Side-chain replacements in a nanobody against Signal peptide-containing protein

Target, Signal peptide-containing protein: MYKIWMVLGCSLFLAACNQPIAQSQQQAAVQKSTVIHAVLLDQPNLFHDETNLKIDQQFNRAENPTDAEITVEQAQLDDSVAAIRTEYELKRDQEVWKIVNKKQSYQCARGDNTNKFQFELCS

Starting nanobody, numbered sequentially along the chain: QVQLVESGGGLVQAGGSLRLSCAASGFTISSVAVYWYRQAPGKEREWVAAISSLGDITEYADSVKGRFTISRDNAKNTVYLQMNSLKPEDTAVYYCYVAYQRSYWGQGTQVTVSA

Structure prediction before any mutation:
């Protein structure tokens, strides 16, 4: 309503510190419509696990993307599996992103190729 | 073979309730998130609800929030959509969807809400 003037940051008691209803509604829509939310639906414990975590997020275009790729890599797992990489292909579908392809690969802690990822399970 | 089969659709008066089921075979449904979609005549398919693989996160389209509830029973390899306070605007074919290595859709179940 008064957001015409957003010059500095927080006005005293008002919505600047709490953010107005409009900002809160926009963030809620972006949260459920974000591509990372679709990955969290698939892996709900991703941020609760205390592992080394890398996430790479790529869109097909800078504005109004329709396609995305996310790679999730969790490392420092155990003495047979050093890391797991999950590669997602996603498409935007209205208010959500949906996963359309999912591949999982493993970096093994032992064996001949401990510096590469493979699709076979570690022995 | 991976398969999804929806059931529980039918004809119901406005204000009534239906429960849809999505039964999975050929894979363990607890390994994936599950989405419900619907397609009304002459309209594009639209997202309705989603549930996380563990069932601890649920999301709803604004048009159904507060009236629809998604749930899962992983022991039965099945996901449900409880639809309460149904409106004529909810008339559609309802589909469940998963990505298990690739996209899978069920064949759909018709829901018709009469005034």
């Amino acid at each position: 309503m008064y957001k015409i003037w957003m010059v500095l940051g927080c006005s005293l008691f008002l919505a600047a510190c709490n953010q107005p209803i409009a900002q809160s509604q926009q963030q809620a829509a972006v949260q459920k419509s974000t591509v990372i939310h679709a990955v969290l639906l698939d892996q709900p414990n991703l941020f609760h696990d205390e592992t080394n975590l890398k996430i790479d997020q790529q869109f097909n275009r800078a504005e109004n993307p329709t396609d995305a790729e996310i790679t999730v890599e969790q490392a420092q797992l155990d003495d047979s599996v050093a890391a797991i990489r999950t590669e997602y292909e996603l498409k935007r579908d209205q208010e959500v992103w949906k996963i359309v392809n999912k591949k999982q690969s493993y970096q093994c802690a032992r064996g001949d190729n401990t510096n590469k990822f493979q699709f076979e399970l570690c022995s | 073979q991976v398969q999804l089969v929806e059931s529980g659709g039918g004809l119901v008066q406005a204000g009534g309730s239906l429960r849809l089921s999505c039964a999975a075979s050929g894979f363990t449904i607890s390994s994936v998130a599950v989405y419900w979609y619907r397609q009304a005549p002459g309209k594009e398919r639209e997202w309705v609800a989603a549930i996380s693989s563990l069932g601890d996160i649920t999301e709803y389209a604004d048009s159904v929030k507060g009236r629809f509830t998604i749930s899962r029973d992983n022991a039965k390899n099945t996901v449900y959509l409880q639809m309460n306070s149904l409106k004529p605007e909810d008339t559609a074919v309802y589909y469940c969807y998963v990505a298990y290595q690739r996209s899978y859709w069920g064949q759909g179940t018709q829901v018709t809400v009469s005034a």

All structures and binding outcomes here were computed, not measured.

1. The first design changed the nanobody's CDR1 by A to F at position 33 and Y to D at position 35. A33 had rested against target L41, while Y35 had touched target K98 and hydrogen-bonded to the W97 backbone. Computed binding fell sharply, and no reliable pose emerged. Crowding at L41 or loss of the tyrosine ring could have been responsible. The starting sequence remained the template.

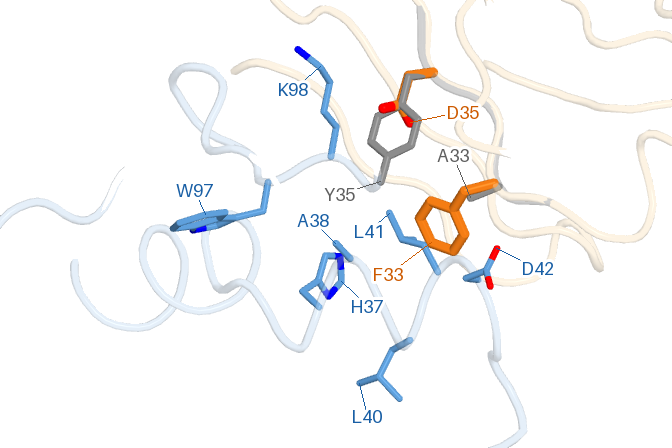
A to F at 33 and Y to D at 35, overlaid on the earlier pose near target L41, W97 and K98 (old side chains gray, new orange, target blue). In every panel, a dashed line is a polar contact in that particular model; the text goes by what most predictions agree on, which may be fewer bonds.

2. In CDR3, A to E at position 99 came with S to N at position 103. A99 had contacted target I99 and V100, and S103 had shared a backbone hydrogen bond with V100. The design ranked far lower and lacked a dependable pose, possibly because glutamate brought charge against two hydrophobic residues.

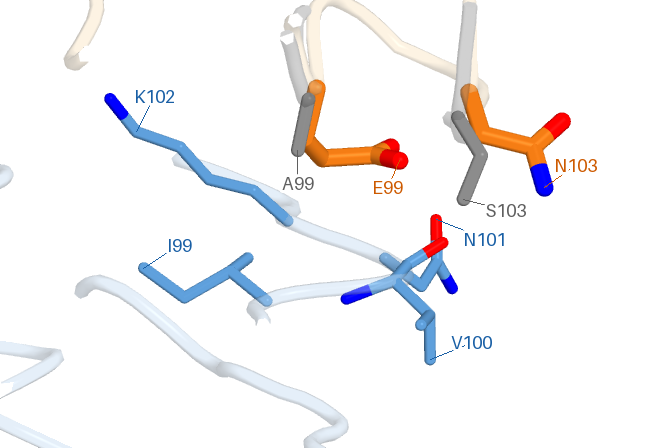
A to E at 99 and S to N at 103, beside target I99 through K102.

3. Next came S to A at position 53 and Q to G at position 101. S53 had hydrogen-bonded to the target backbone at L41 and D42, and Q101 at K102. The pair was predicted to be very damaging, leaving the placement uncertain. A missing hydroxyl or a looser CDR3 may have contributed.

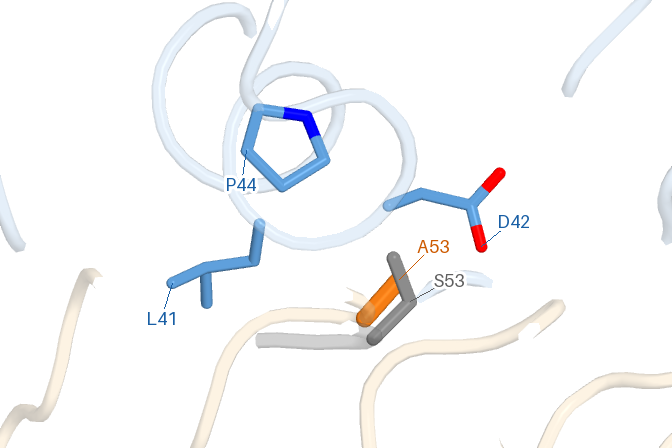
S to A at 53, with target L41, D42 and P44.

4. V to I at position 32 and S to R at position 52 replaced residues that had grazed target D42 and leaned on L41, respectively. Computed binding dropped steeply, with no convincing complex. Arginine may have been too long and charged for the space beside L41.

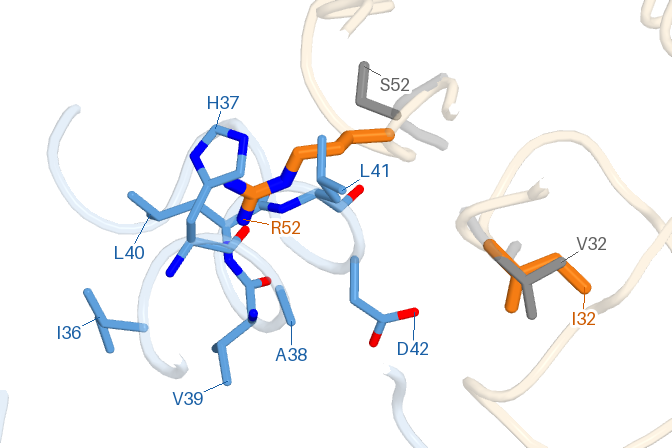
S to R at 52 and V to I at 32, overlaid on the earlier pose along target I36 through D42.

5. Q to G at position 101 was paired with S to D at position 103. The old residues had bonded backbone to backbone with target K102 and V100. This design ranked much lower and found no clear pose. Extra flexibility, or a charge near V100, might have disturbed that pairing.

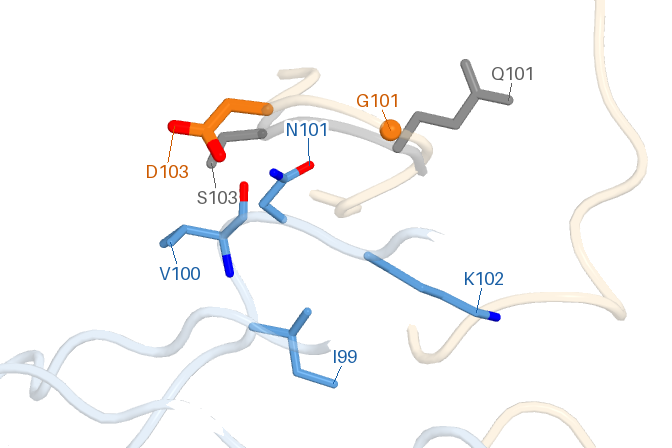
Q to G at 101 and S to D at 103, facing target I99 through K102.

6. This design combined A to V at position 33, Q to G at position 101 and R to P at position 102. A33 had touched target L41, Q101 had paired with the K102 backbone, and R102 had brushed V100. It ranked higher and became the template. V33 reached both target L41 and D42, G101 kept the backbone bond, and P102 lightly touched target V100 and N101. Binder Y35 gained a hydrogen bond to the target I99 backbone, and binder D62 a backbone hydrogen bond to target E95. Valine plausibly filled more space while proline stiffened CDR3, although no replacement was isolated.

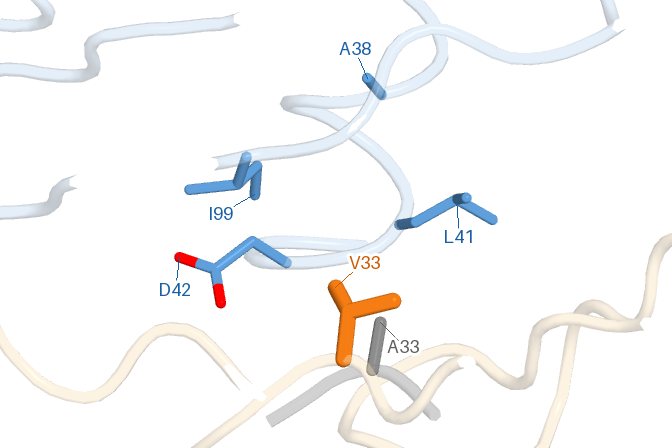
A to V at 33, among target A38, L41, D42 and I99.

7. The new template received S to T at position 31, D to Q at position 56 and G to P at position 101. S31 and G101 had made backbone hydrogen bonds with target K102, and D56 had touched P44. Computed binding went far down, without a trustworthy pose. Proline lacks an amide hydrogen and may have broken the backbone pairing.

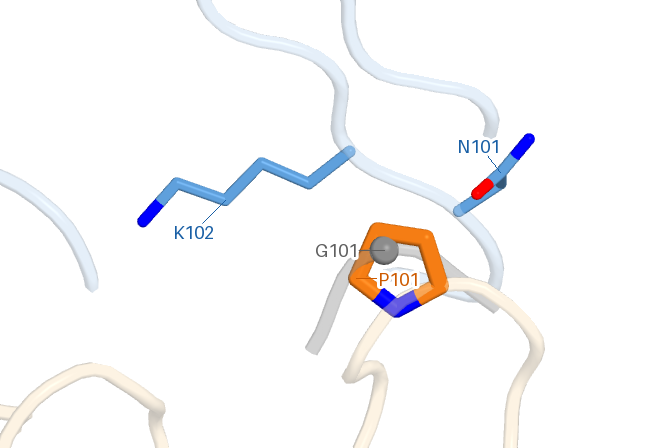
G to P at 101, beside target N101 and K102.

8. L to S at position 54 accompanied G to D at position 101. L54 had lain against target P44, and G101 had bonded to K102. The design ranked far below the template, its pose unresolved. Less contact with P44 or the loss of glycine's backbone freedom were possible causes.

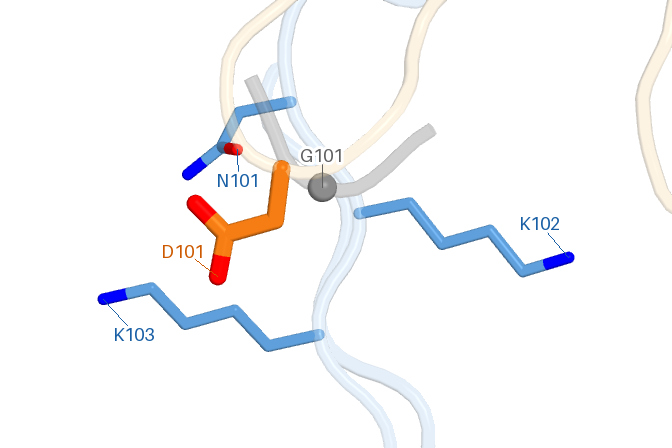
G to D at 101, with target N101, K102 and K103.

9. The replacements were Y to T at position 35, I to V at position 57 and A to G at position 99. On the target, Y35 had engaged K98 and I99, I57 had met L41, and A99 had touched I99 and V100. The set was predicted to be severely damaging, and no firm pose appeared. All three side chains shrank, probably weakening the packing.

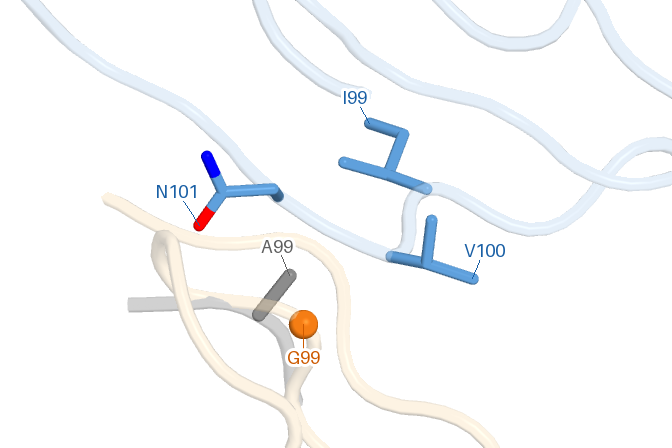
A to G at 99, overlaid on the earlier pose near target I99, V100 and N101.

10. I to D at position 57 joined G to Y at position 101 and P to E at position 102. The old residues had, in order, contacted target L41, bonded to K102, and skimmed V100 and N101. Computed binding fell heavily, with no reliable placement. A carboxylate beside leucine or a reshaped CDR3 could have accounted for it.

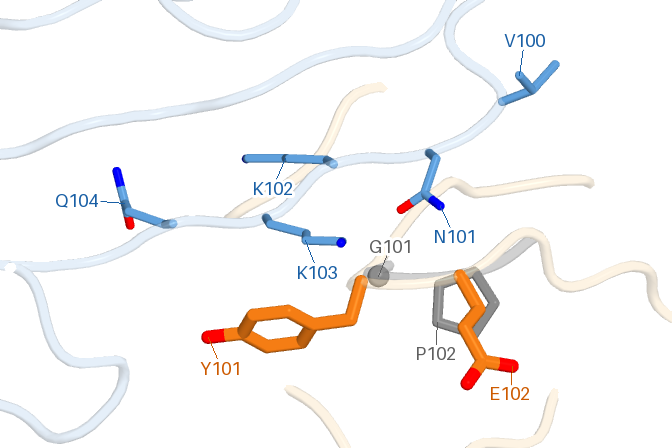
G to Y at 101 and P to E at 102, along target V100 through Q104.

11. E to S at position 59 and G to S at position 101 altered the hydrogen-bond partners of target H37 and K102. The design ranked much lower and had no settled pose. S59 may have been too short to reach H37, or the loop may have needed its glycine.

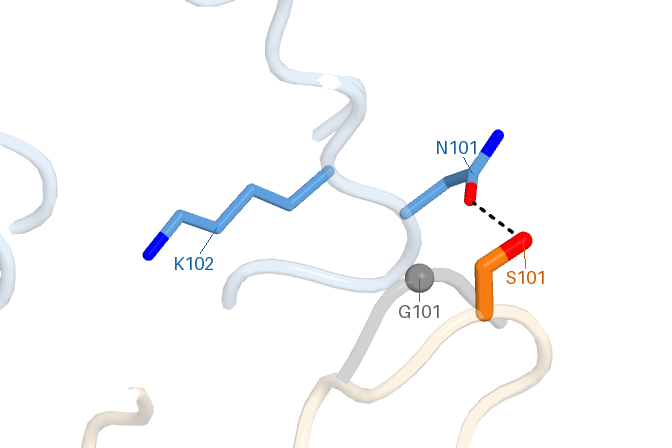
G to S at 101, near target N101 and K102.

12. S to N at position 52 came with G to A at position 101. S52 had sat against target L41, and G101 had paired with K102. These modest changes were predicted to be highly damaging. No clear complex formed in the model, perhaps because one of the sites had little tolerance for added bulk.

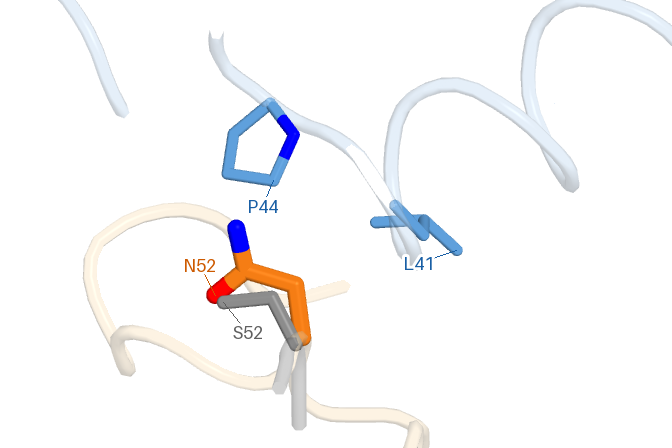
S to N at 52, with target L41 and P44.

13. This design carried Y to D at position 35, S to V at position 52 and S to L at position 53. Y35 had contacted target K98 and I99, both serines L41, and S53 also D42. Computed binding dropped greatly and the pose was uncertain, plausibly because the ring and hydrogen-bonding hydroxyls were gone.

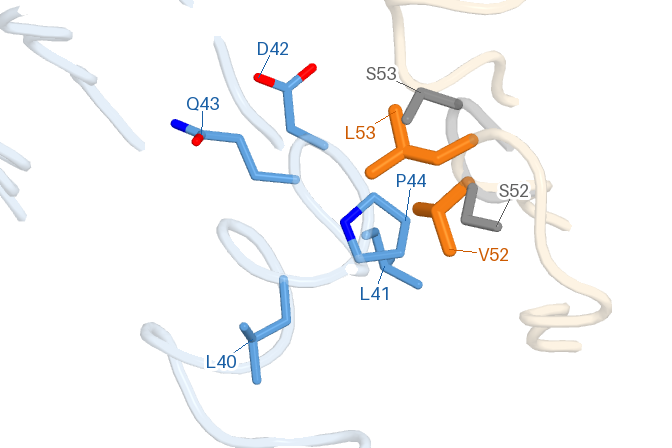
S to L at 53 and S to V at 52, overlaid on the earlier pose by target L40 through P44.

14. Y to F at position 35, S to F at position 52 and Y to R at position 97 came together. Both tyrosines had rested on target K98 and bonded to the I99 backbone, while S52 had touched L41. The design ranked far lower and docked differently: both phenylalanines met target F47, F52 also met I36, and R97 bonded to the T51 backbone. Losing both tyrosines' hydrogen bonds may have undermined the original site.

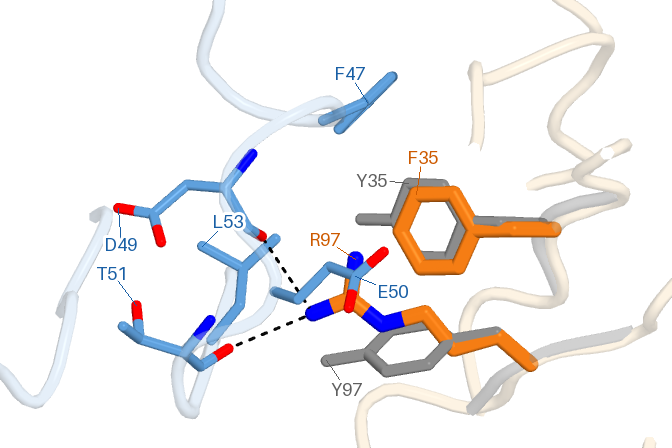
Y to R at 97 and Y to F at 35, with the old binder overlaid on the new pose near target F47 and T51.

15. G to N at position 101 was combined with S to G at position 103. G101 had paired with target K102, and S103 had only brushed V100 in this template. Computed binding went sharply down as the pose shifted. Binder N101 contacted target K103 and Q104, bonding to the latter's backbone, and G103 grazed target N101. Binder V33 and W47 gained contacts, but S31 lost target K102 and Y37 lost D93. The new contacts apparently did not compensate.

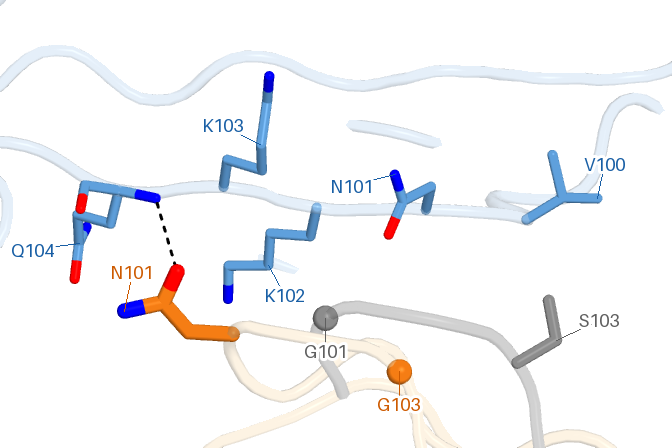
G to N at 101 and S to G at 103, beside target V100 through Q104.

16. Next were S to H at position 31, Y to E at position 35 and I to N at position 57. S31 had bonded to target K102, Y35 had engaged K98 and I99, and I57 had touched L41. The design ranked much lower, without a credible pose. Making two packing residues more polar was a likely cost.

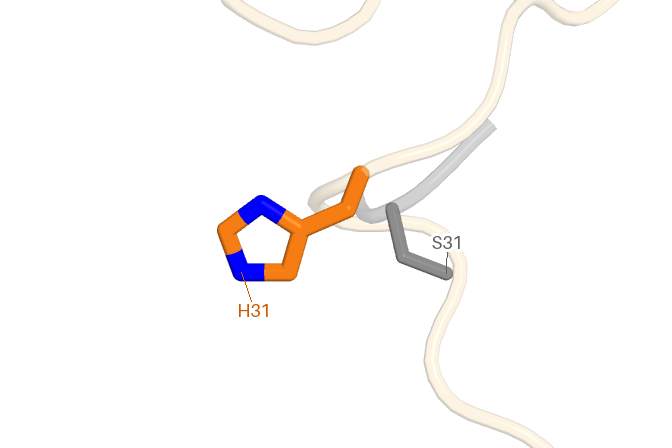
S to H at 31, overlaid on the earlier pose, with no target residue close enough to draw.

17. G to L at position 55 accompanied P to R at position 102. G55 had no consistent target contact, and P102 had only skimmed target V100 and N101. The pair was predicted to be very damaging, and no dependable pose remained. The contacts did not explain this, though altered loop shape might.

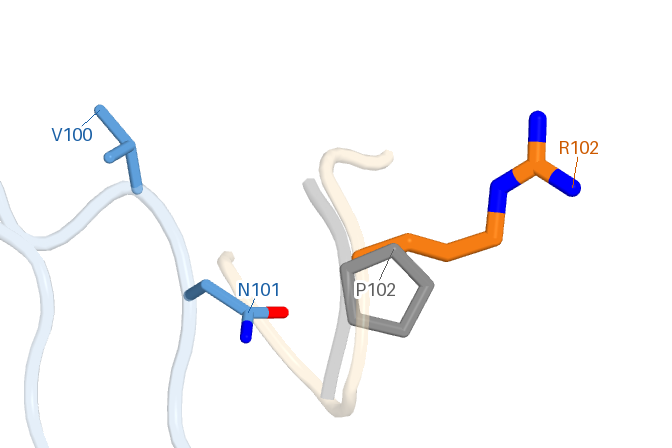
P to R at 102, overlaid on the earlier pose near target V100 and N101.

18. V to W at position 33, S to P at position 53 and I to L at position 57 changed three neighbors of target L41, the first two also contacting D42. Computed binding fell steeply and the placement was unclear. Tryptophan may have overfilled the space, or proline disrupted the hydrogen bonds.

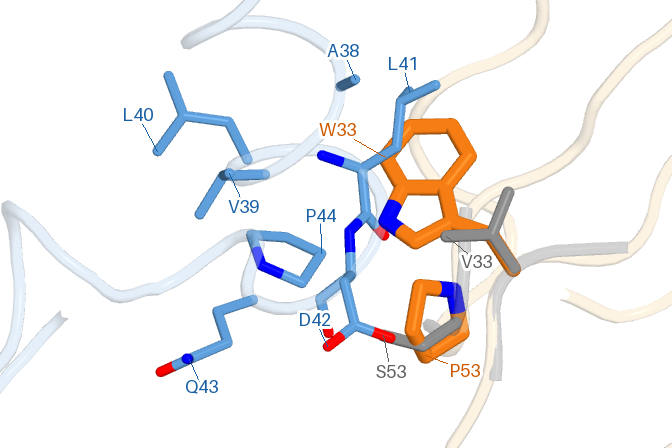
V to W at 33 and S to P at 53, overlaid on the earlier pose along target A38 through P44.

19. L to N at position 54 was paired with E to D at position 59. L54 had touched target P44, and E59 had hydrogen-bonded to H37. The pair was predicted to be advantageous and was kept. N54 still met P44, while D59 retained the bond and also nestled against target K32 and H37. Binder W47 regained contact with K32, and binder D56 lost P44. The shorter acid may have fitted more snugly, although asparagine could equally have contributed.

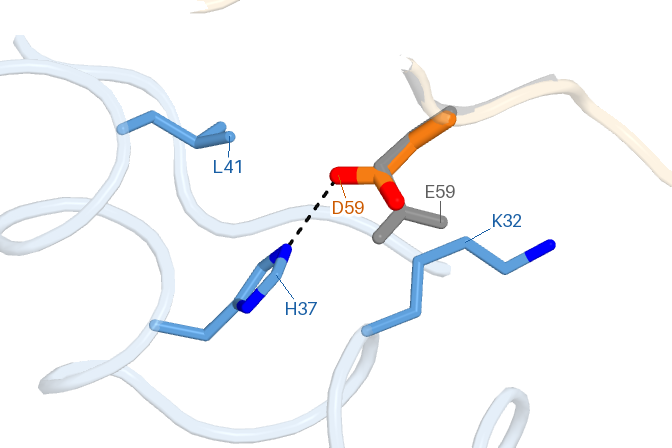
E to D at 59, with target K32, H37 and L41.

The best design was number 19, which carried V33, N54, D59, G101 and P102 and ranked far higher than the start, with a confidently predicted interface: QVQLVESGGGLVQAGGSLRLSCAASGFTISSVVVYWYRQAPGKEREWVAAISSNGDITDYADSVKGRFTISRDNAKNTVYLQMNSLKPEDTAVYYCYVAYGPSYWGQGTQVTVSA

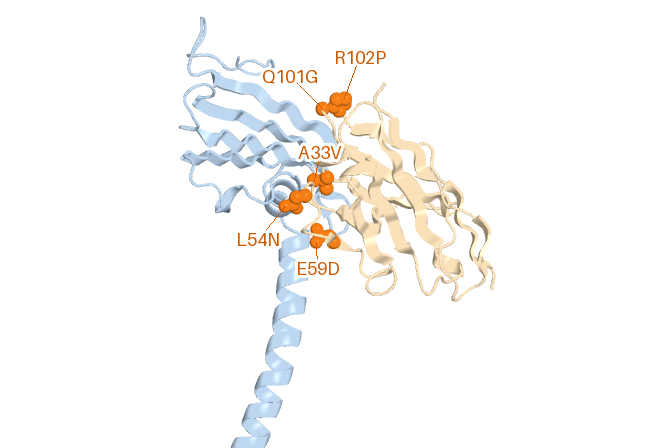
The final complex, with the target pale blue, the binder pale orange and side chains that differ from the start as orange spheres.

The predictions favored a binder that gripped both a helix and a strand of this target. Around target L41 on the helix, they favored moderate aliphatic side chains at binder positions 33 and 57 and small serines at 52 and 53. Nearby, aspartate at 59 suited target K32 and H37, and asparagine at 54 was accepted beside target P44.

Along the strand, they favored binder tyrosines at 35 and 97, lying on target K98 and bonding to the I99 backbone, and alanine at 99 against target I99 and V100. Binder G101 and S103 paired with the target backbone, and G101 succeeded only alongside P102 and V33. Framework residues Y37, W47, Y60 and D62 added contacts but were never varied.

The predictions disfavored designs that put bulk or charge around target L41, removed binder Y35, or disturbed the glycine-proline pair once it was in place. Every design carried several replacements, so these preferences for individual positions remained inferences.